# A nanobody against a MazG-like protein

The target is a MazG-like family protein from Carboxydocella.

Target sequence: MNKEDLLNETMASLAEYLPKLIAGCQKIAEQFHTADEASAMQLLPAAIEGLEWVITAVSELQKFGLLTEIDPSKLTMHFSELESALANRDYILLGDLLEYEIVPVLEEWLDN

Starting nanobody, numbered sequentially along the chain: EVQLVESGGGLVQAGGSLRLSCVASGIGSGIYDVAWYRQPPGNERDWVATINIGSTSYADSVKGRFTVSRDNAKNTLYLQMNSLEPEDTATYYCWDIFGDIWGQGTLVTVSS

Co-folded model of the target and the binder:
């Protein structure tokens, strides 16, 4: 597989995965907000790994001049507060961060 | 929407190998965040392995013997099981983590 094919596959995977990650984050946020913390905590690790993957994919594509209008820091700026909320077991804040901070950034990226 | 169908279960002697398949279908059925679970007869479901978009992980009891892999062209997740032991006898399920969708299961029986 040559470099151009790899870049195209990464773009395609990103485009297909973003809606799934958004839906997952929204589901987890709803679970936190309705006191279903056990279910939310079961799904959260996959969502965190998905967020990390999306950051990495965007950054790699940008090295080759793609997606230059996207600013990955708009997403990563929330990670320390997400980690703190998790450490403090502040489940309402976790839901708020996912729904009102994380999801809107991902939705903006999907529209580009 | 997303449907998962496991296959490849059967009877195998201890020390043998078996490959299970989990085929996803339906709108939005790409394989990104999927786990294998197993339910031994008369017991609760136990986690076996997870494939997330960027990584894989395994339960200690199967590490080194079981391998998950993904074939995106076939929309299929595989569980390769080697060095099977009688305690691996169970119904094996795949689970779409964000969709919260389970397959119907495939039975693996390991005889001594």
């Amino acid at each position: 597989m040559n470099k151009e094919d790899l870049l195209n596959e990464t773009m395609a995977s990103l485009a297909e995965y973003l809606p799934k990650l958004i839906a997952g984050c929204q589901k987890i946020a709803e679970q936190f907000h309705t006191a279903d913390e056990a279910s939310a905590m079961q799904l959260l690790p996959a969502a965190i790994e998905g967020l990390e993957w999306v950051i990495t994919a965007v950054s790699e594509l940008q090295k080759f001049g793609l997606l230059t209008e996207i600013d990955p820091s708009k997403l990563t700026m929330h990670f320390s507060e997400l980690e703190s909320a998790l450490a403090n077991r502040d489940y309402i804040l976790l839901g708020d961060l996912l729904e009102y901070e994380i999801v809107p950034v991902l939705e903006e990226w999907l529209d580009n | 929407e997303v449907q998962l169908v496991e296959s490849g279960g059967g009877l195998v002697q201890a020390g043998g190998s078996l490959r299970l398949s989990c085929v996803a279908s339906g709108i939005g059925s790409g394989i990104y965040d999927v786990a294998w679970y197993r339910q031994p007869p008369g017991n609760e479901r136990d986690w076996v392995a997870t494939i997330n978009i960027g990584s894989t992980s395994y339960a200690d009891s199967v590490k080194g013997r079981f391998t998950v892999s993904r074939d995106n062209a076939k929309n299929t997740l595989y569980l390769q099981m080697n060095s099977l032991e009688p305690e691996d006898t169970a119904t094996y399920y795949c689970w779409d983590i964000f969709g919260d969708i389970w397959g119907q299961g495939t039975l693996v029986t390991v005889s001594s």

All structures and binding effects here are computed rather than measured, and they may be mistaken.

## CDR1 and its neighbouring loops

The first design pairs Tyr32Phe in CDR1 with Ile53Leu in CDR2 and is predicted to bind worse than the start. Without a hydroxyl, Phe32 loses the hydrogen bond to the target's Glu16, though its ring still packs there. Leu53 keeps isoleucine's contacts with the target's Tyr17 and Trp53. Either edit could be responsible, and the start remains the working design.

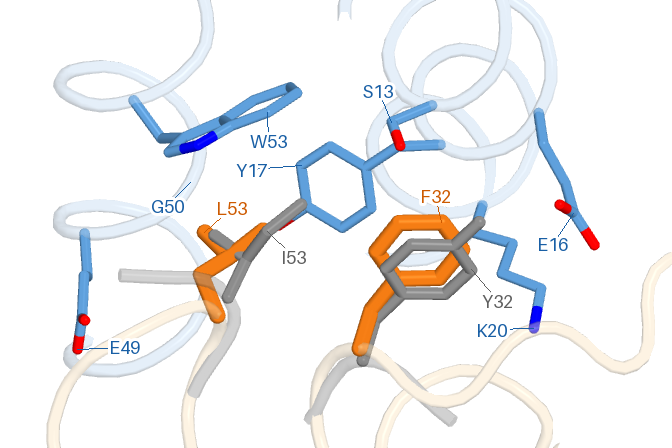
Tyr32Phe and Ile53Leu, with old side chains gray, new ones orange and target residues, including Glu16, Tyr17 and Trp53, blue. The close-ups each come from a single predicted structure, whose polar contacts are dashed; a bond that most other predictions lack is treated as absent in the text.

With Gly30Asn in CDR1, predicted binding is about the same. Glycine hardly reaches the target, whereas asparagine hydrogen-bonds to its Glu16 and, through the backbone, Lys20. The binder's Ser55 loses a backbone bond to the target's Glu49, which may cancel the gain. The edit is not kept.

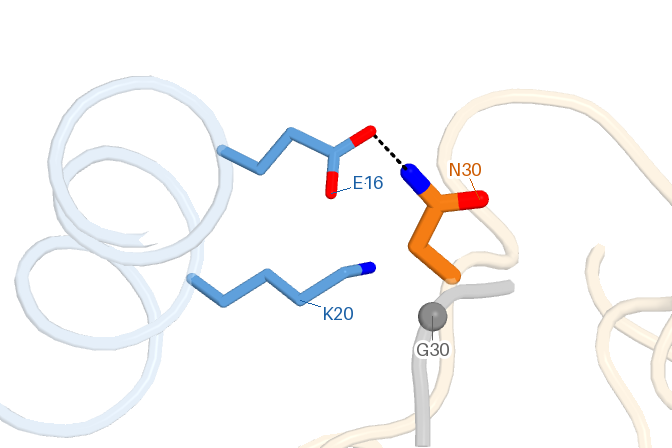
Gly30Asn beside the target's Glu16 and Lys20.

Gly30Gln together with Ile97Tyr in CDR3 is predicted to bind far worse. Both original residues make only glancing contact, Ile97 with the target's Leu43 and Ala46. The larger side chains might crowd the interface, but the model finds no reliable placement to check this against.

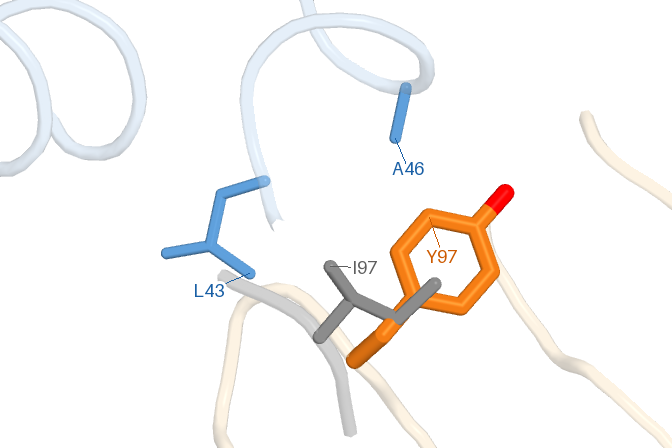
Ile97Tyr near the target's Leu43 and Ala46.

Asp33Thr in CDR1 plus Asn52Asp in CDR2 also gives far worse predicted binding, with no dependable structure. In the working design, Asp33 hydrogen-bonds to the target's Tyr17 and Asn52 to its Glu49. Aspartate at 52 would put two negative charges together, a plausible problem that cannot be separated from the change at 33.

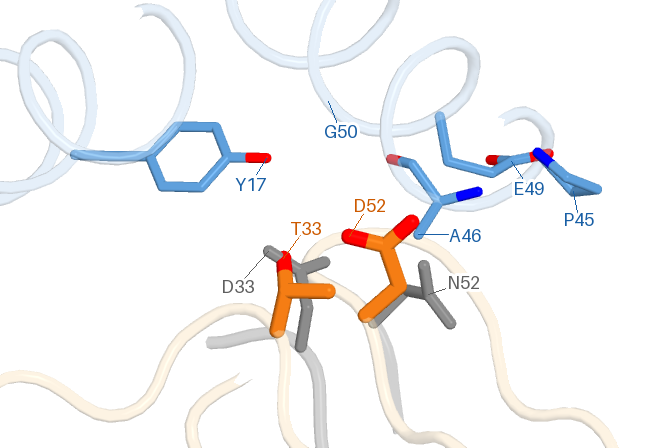
Asn52Asp and Asp33Thr with the target's Tyr17, Ala46 and Glu49.

Gly30Tyr is predicted to bind about as well as the working design. The new ring lies against the target's Glu16 and Tyr17 and hydrogen-bonds to Glu16, while the binder's Tyr32 loses its own hold on that glutamate. One tyrosine seems simply to take over from the other, and the working design stays unchanged.

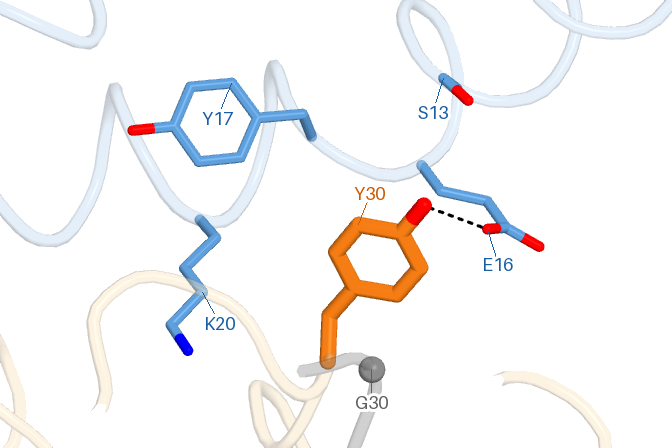
Gly30Tyr with the target's Ser13, Glu16, Tyr17 and Lys20.

## CDR2 and the patch around the target's Ala46

Asn52Leu is predicted to bind better and becomes the working design. Leucine packs against the target's Ala46 and Glu49, as asparagine did, but cannot hydrogen-bond to Glu49. The binder's Asp100 also loses its salt bridge to the target's Lys27. Covering alanine's methyl group and glutamate's carbon stem with a nonpolar side chain probably outweighs both losses.

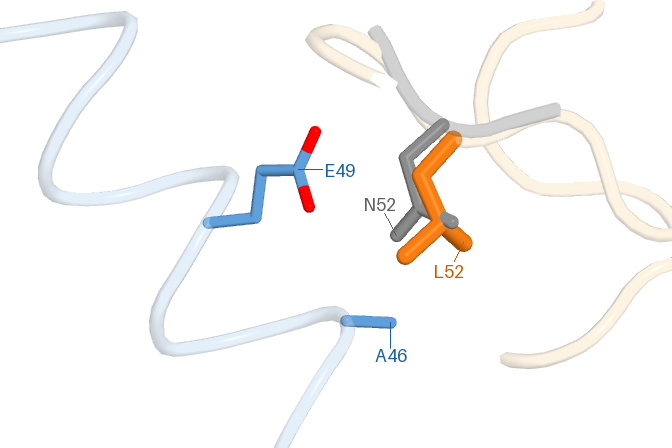
Asn52Leu against the target's Ala46 and Glu49.

Next comes Ile53Leu alone, which is predicted to bind far worse. Both isomers touch the target's Tyr17 and Trp53, but leucine gives up the contact Ile53 now makes with its Glu49. Salt bridges gained in CDR3 do not compensate. Since size and hydrophobicity are nearly unchanged, side-chain shape is the likely issue.

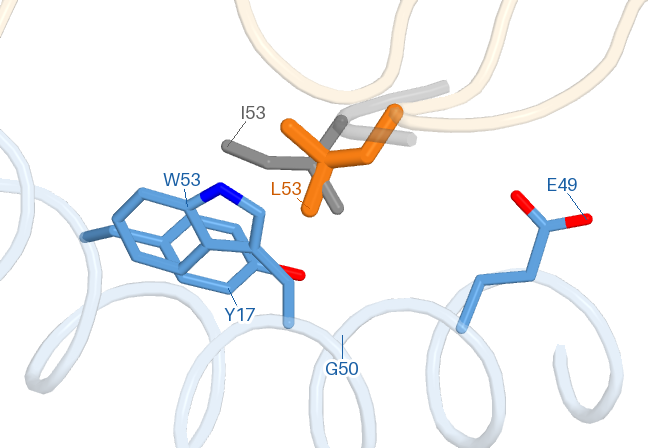
Ile53Leu among the target's Tyr17, Glu49 and Trp53.

A design combining Gly30Asn with Phe98Leu in CDR3 is predicted to bind better, and both edits are carried forward. Asn30 adds side-chain contact and a hydrogen bond with the target's Lys20. Leu98 covers the same nonpolar patch as phenylalanine, the target's Leu21, Gly24, Ala46 and Ala47, and also touches Lys20, with which the binder's Asp96 gains a salt bridge. Gly30Asn made little difference earlier, which hints at leucine, but that was before Asn52Leu.

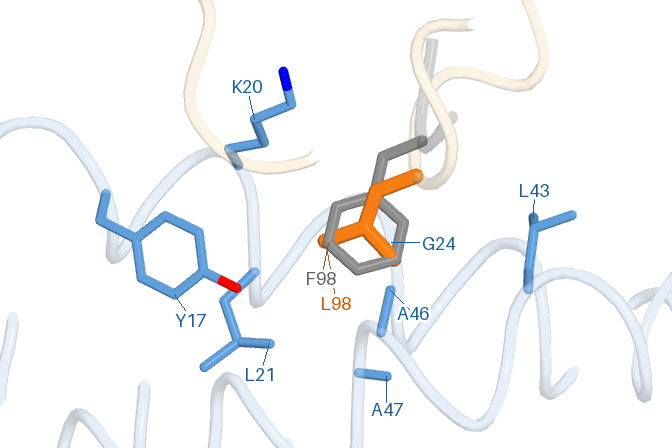
Phe98Leu with the target's Lys20, Leu21, Gly24, Ala46 and Ala47.

Predicted binding is far worse for Tyr32Phe with Leu52Pro, and no trustworthy pose emerges. Phenylalanine cannot make tyrosine's hydrogen bond to the target's Glu16. Proline constrains the backbone and may disturb how CDR2 meets the target's Ala46 and Glu49. Either change could contribute.

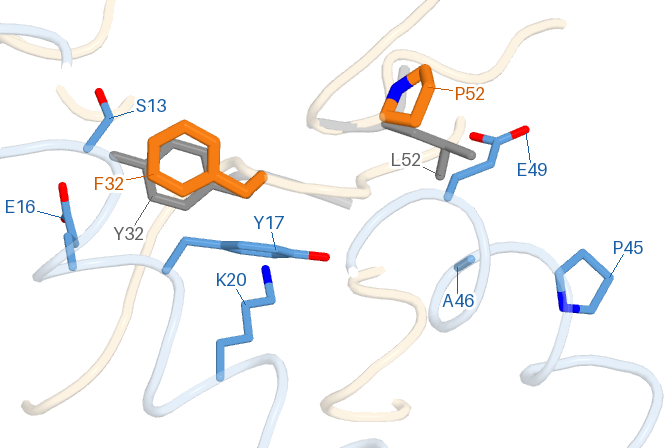
Tyr32Phe and Leu52Pro with the target's Glu16, Tyr17, Ala46 and Glu49.

Leu52Asn, a return to the starting residue, is predicted to bind worse. Asparagine recovers the hydrogen bond to the target's Glu49 but no longer packs against Ala46. Position 52 has now been tested alone in both directions, and both results suggest that nonpolar packing is worth more here than that bond. Leu52 stays.

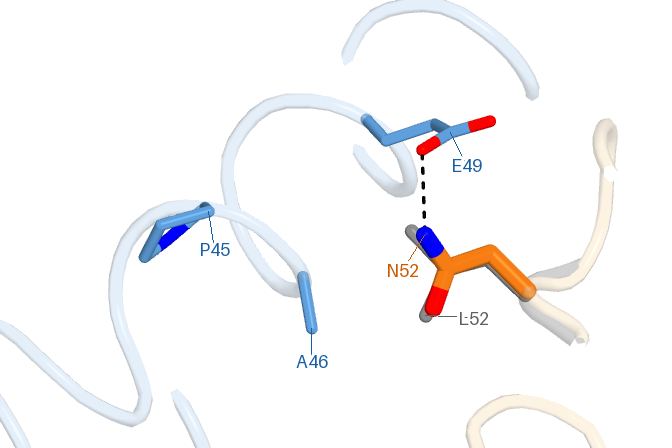
Leu52Asn beside the target's Pro45, Ala46 and Glu49.

## Around the target's Tyr17

The Ile53Trp design is predicted to bind far worse. The binder's new tryptophan still touches the target's Tyr17 and Trp53 and even hydrogen-bonds to Tyr17. In CDR1, however, Asn30 loses side-chain contact with the target's Lys20, and Tyr32 stops packing against its Glu16. The bulky ring may shift the fit, again pointing to shape at 53.

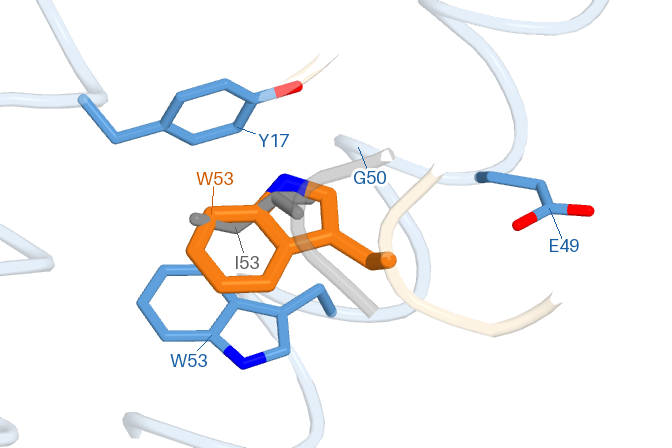
Ile53Trp with the target's Tyr17, Glu49 and Trp53.

For Asp33Met, predicted binding is far worse too, and the complex cannot be modelled with confidence. Aspartate is short and accepts a hydrogen bond from the hydroxyl of the target's Tyr17, whereas methionine is longer and a poor acceptor. As the only edit, it suggests that position 33 needs a compact polar group.

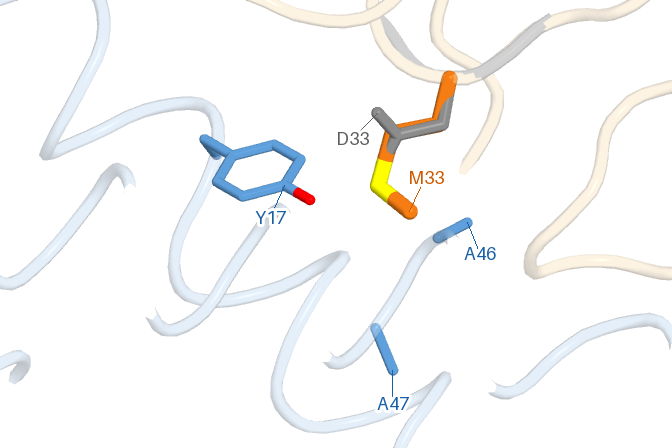
Asp33Met laid onto the earlier design's pose, near the target's Tyr17, Ala46 and Ala47.

## The CDR3 tip and the flanking loops

Gly54Ala in CDR2 and Gly99Ser in CDR3 together are predicted to bind better, making a new working design. Where glycine only grazed the target, Ala54 packs against its Glu49 and makes a backbone hydrogen bond to it. The binder's Ile53 gains contact with Glu49 as well. Ser99, like the glycine before it, scarcely reaches the target's Lys27. The contacts point to alanine, but neither edit is tested alone.

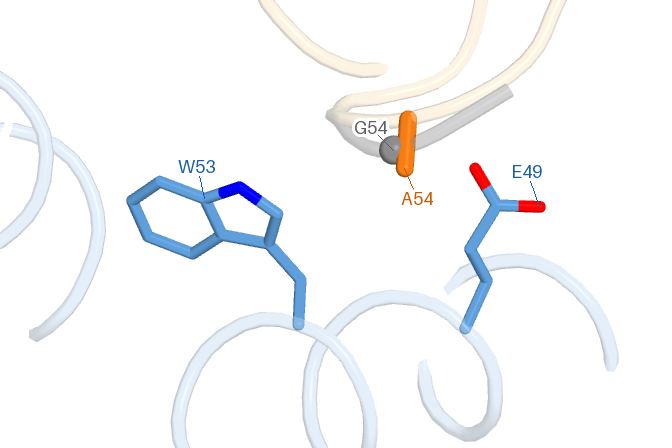
Gly54Ala beside the target's Glu49 and Trp53.

Restoring two starting residues with Ala54Gly and Leu98Phe gives a design predicted to bind far worse. Gly54 loses alanine's packing and hydrogen bond with the target's Glu49, and the binder's Ile53 loses touch with that residue too. Phe98 retains leucine's contacts and adds the target's Lys20 and Lys27. The weakened CDR2 contact is the more visible cost, though the ring may share the blame.

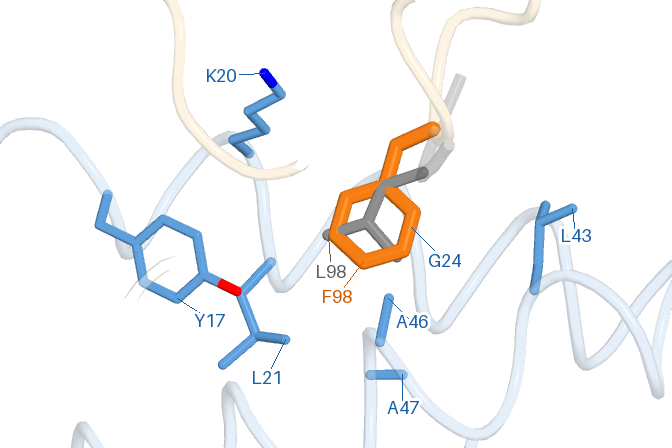
Leu98Phe with the target's Lys20, Leu21, Gly24, Ala46 and Ala47.

Asn30Tyr with Leu98Val is likewise predicted to bind far worse, without a credible pose. Asn30 had a backbone bond to the target's Lys20, and Leu98 spanned its Leu21, Gly24, Ala46 and Ala47. Tyrosine at 30 was tolerated in the starting design, so suspicion falls on valine, which may be too short for the patch.

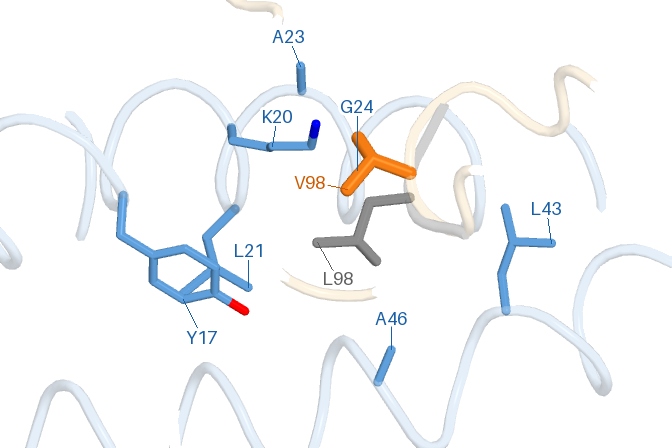
Leu98Val laid onto the earlier design's pose, with the target's Leu21, Gly24 and Ala46.

The pair Tyr32Leu and Leu98Met is predicted to bind far worse. Leu32 keeps contact with the target's Tyr17 but loses both packing and the hydrogen bond at Glu16. The unbranched Met98 picks up the target's Lys20 and drops Leu21, so each edit gives up part of the earlier fit.

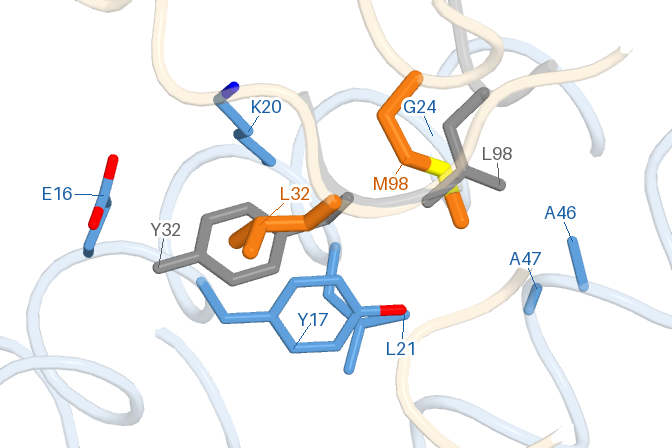
Leu98Met and Tyr32Leu with the target's Glu16, Tyr17, Lys20 and Leu21.

## The target's Glu16, Tyr17 and Trp53

Tyr32Leu on its own is predicted to bind worse. Here leucine packs against the target's Glu16, Tyr17 and Lys20 but has no hydroxyl to bond with Glu16, a lack shared by every replacement tried at 32. The drop is smaller than for the preceding pair, suggesting that Met98 carried a cost of its own.

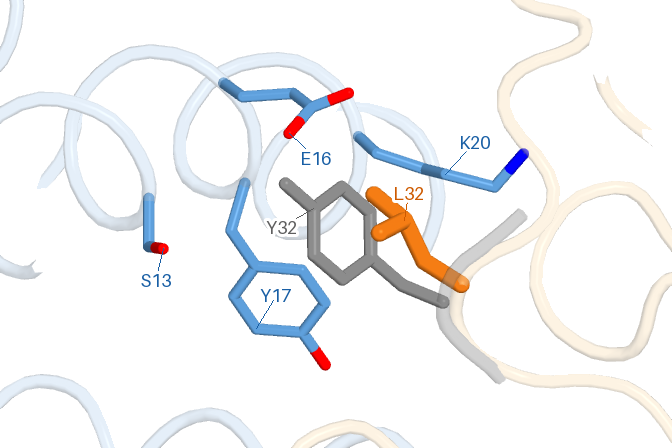
Tyr32Leu with the target's Ser13, Glu16, Tyr17 and Lys20.

With Asp33Asn and Ile53Val, the nanobody is predicted to bind far worse. Asn33 keeps the hydrogen bond to the target's Tyr17, and Val53 still touches its Tyr17, Glu49 and Trp53. The contacts do little to explain so large a drop, although the lost charge or the smaller side chain could matter.

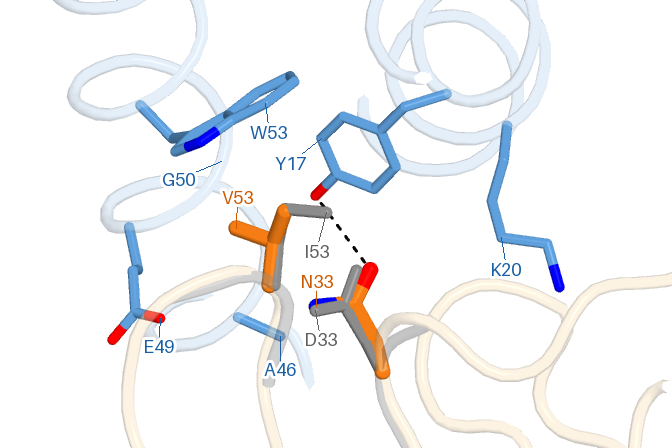
Ile53Val and Asp33Asn with the target's Tyr17, Ala46, Glu49 and Trp53.

Ile53His combined with Leu98Phe is predicted to bind far worse. The more polar His53 hydrogen-bonds to the target's Ser13 and stays against its Tyr17 and Trp53, but leaves Glu49. Phe98 keeps leucine's contacts and adds the target's Lys20. Every design that replaces Ile53 has fared worse, so histidine is a reasonable suspect, though it is not isolated.

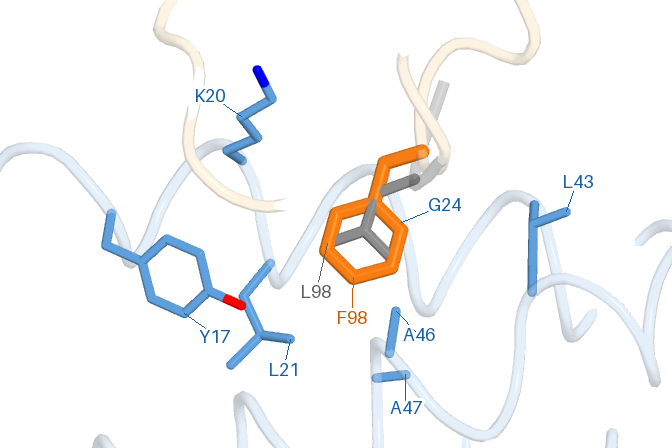
Leu98Phe with the target's Tyr17, Lys20, Leu21, Gly24 and Ala46.

## The whole interface

The best design carries Gly30Asn, Asn52Leu, Gly54Ala, Phe98Leu and Gly99Ser. It is predicted to bind far better than the start, and its interface is modelled with confidence.

Final sequence: EVQLVESGGGLVQAGGSLRLSCVASGIGSNIYDVAWYRQPPGNERDWVATILIASTSYADSVKGRFTVSRDNAKNTLYLQMNSLEPEDTATYYCWDILSDIWGQGTLVTVSS

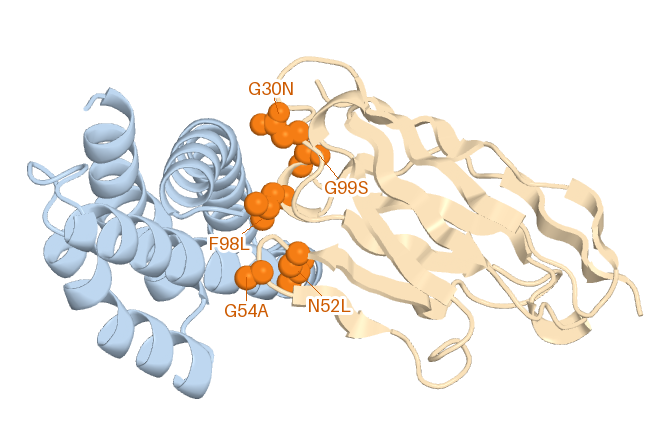
The final complex, with the target pale blue, the binder pale orange and side chains that differ from the start as orange spheres.

On this helical surface, the predictions favor medium-sized aliphatic side chains at three binder positions. Leu52 covers the target's Ala46 and Glu49, Ile53 meets its Tyr17 and Trp53, and Leu98 lies over its Leu21, Gly24, Ala46 and Ala47. The case for Leu98 is less direct, since that position only ever changes alongside another. The binder's Trp95 and Ile97 add packing around the target's Leu43.

The favored polar groups are the binder's Tyr32, bonding to the target's Glu16, and Asp33, bonding to its Tyr17. In the final model, Ala54 and Ser55 also engage the target's Glu49, and Asp96 pairs with its Lys20. Position 30 appears more forgiving.

The predictions argue against reshaping Ile53, even to leucine, placing methionine at 33, replacing Tyr32 with a nonpolar residue or returning to asparagine at 52. Extra hydrogen bonds alone do not reliably improve predicted binding; this target seems to reward a close fit of shape more.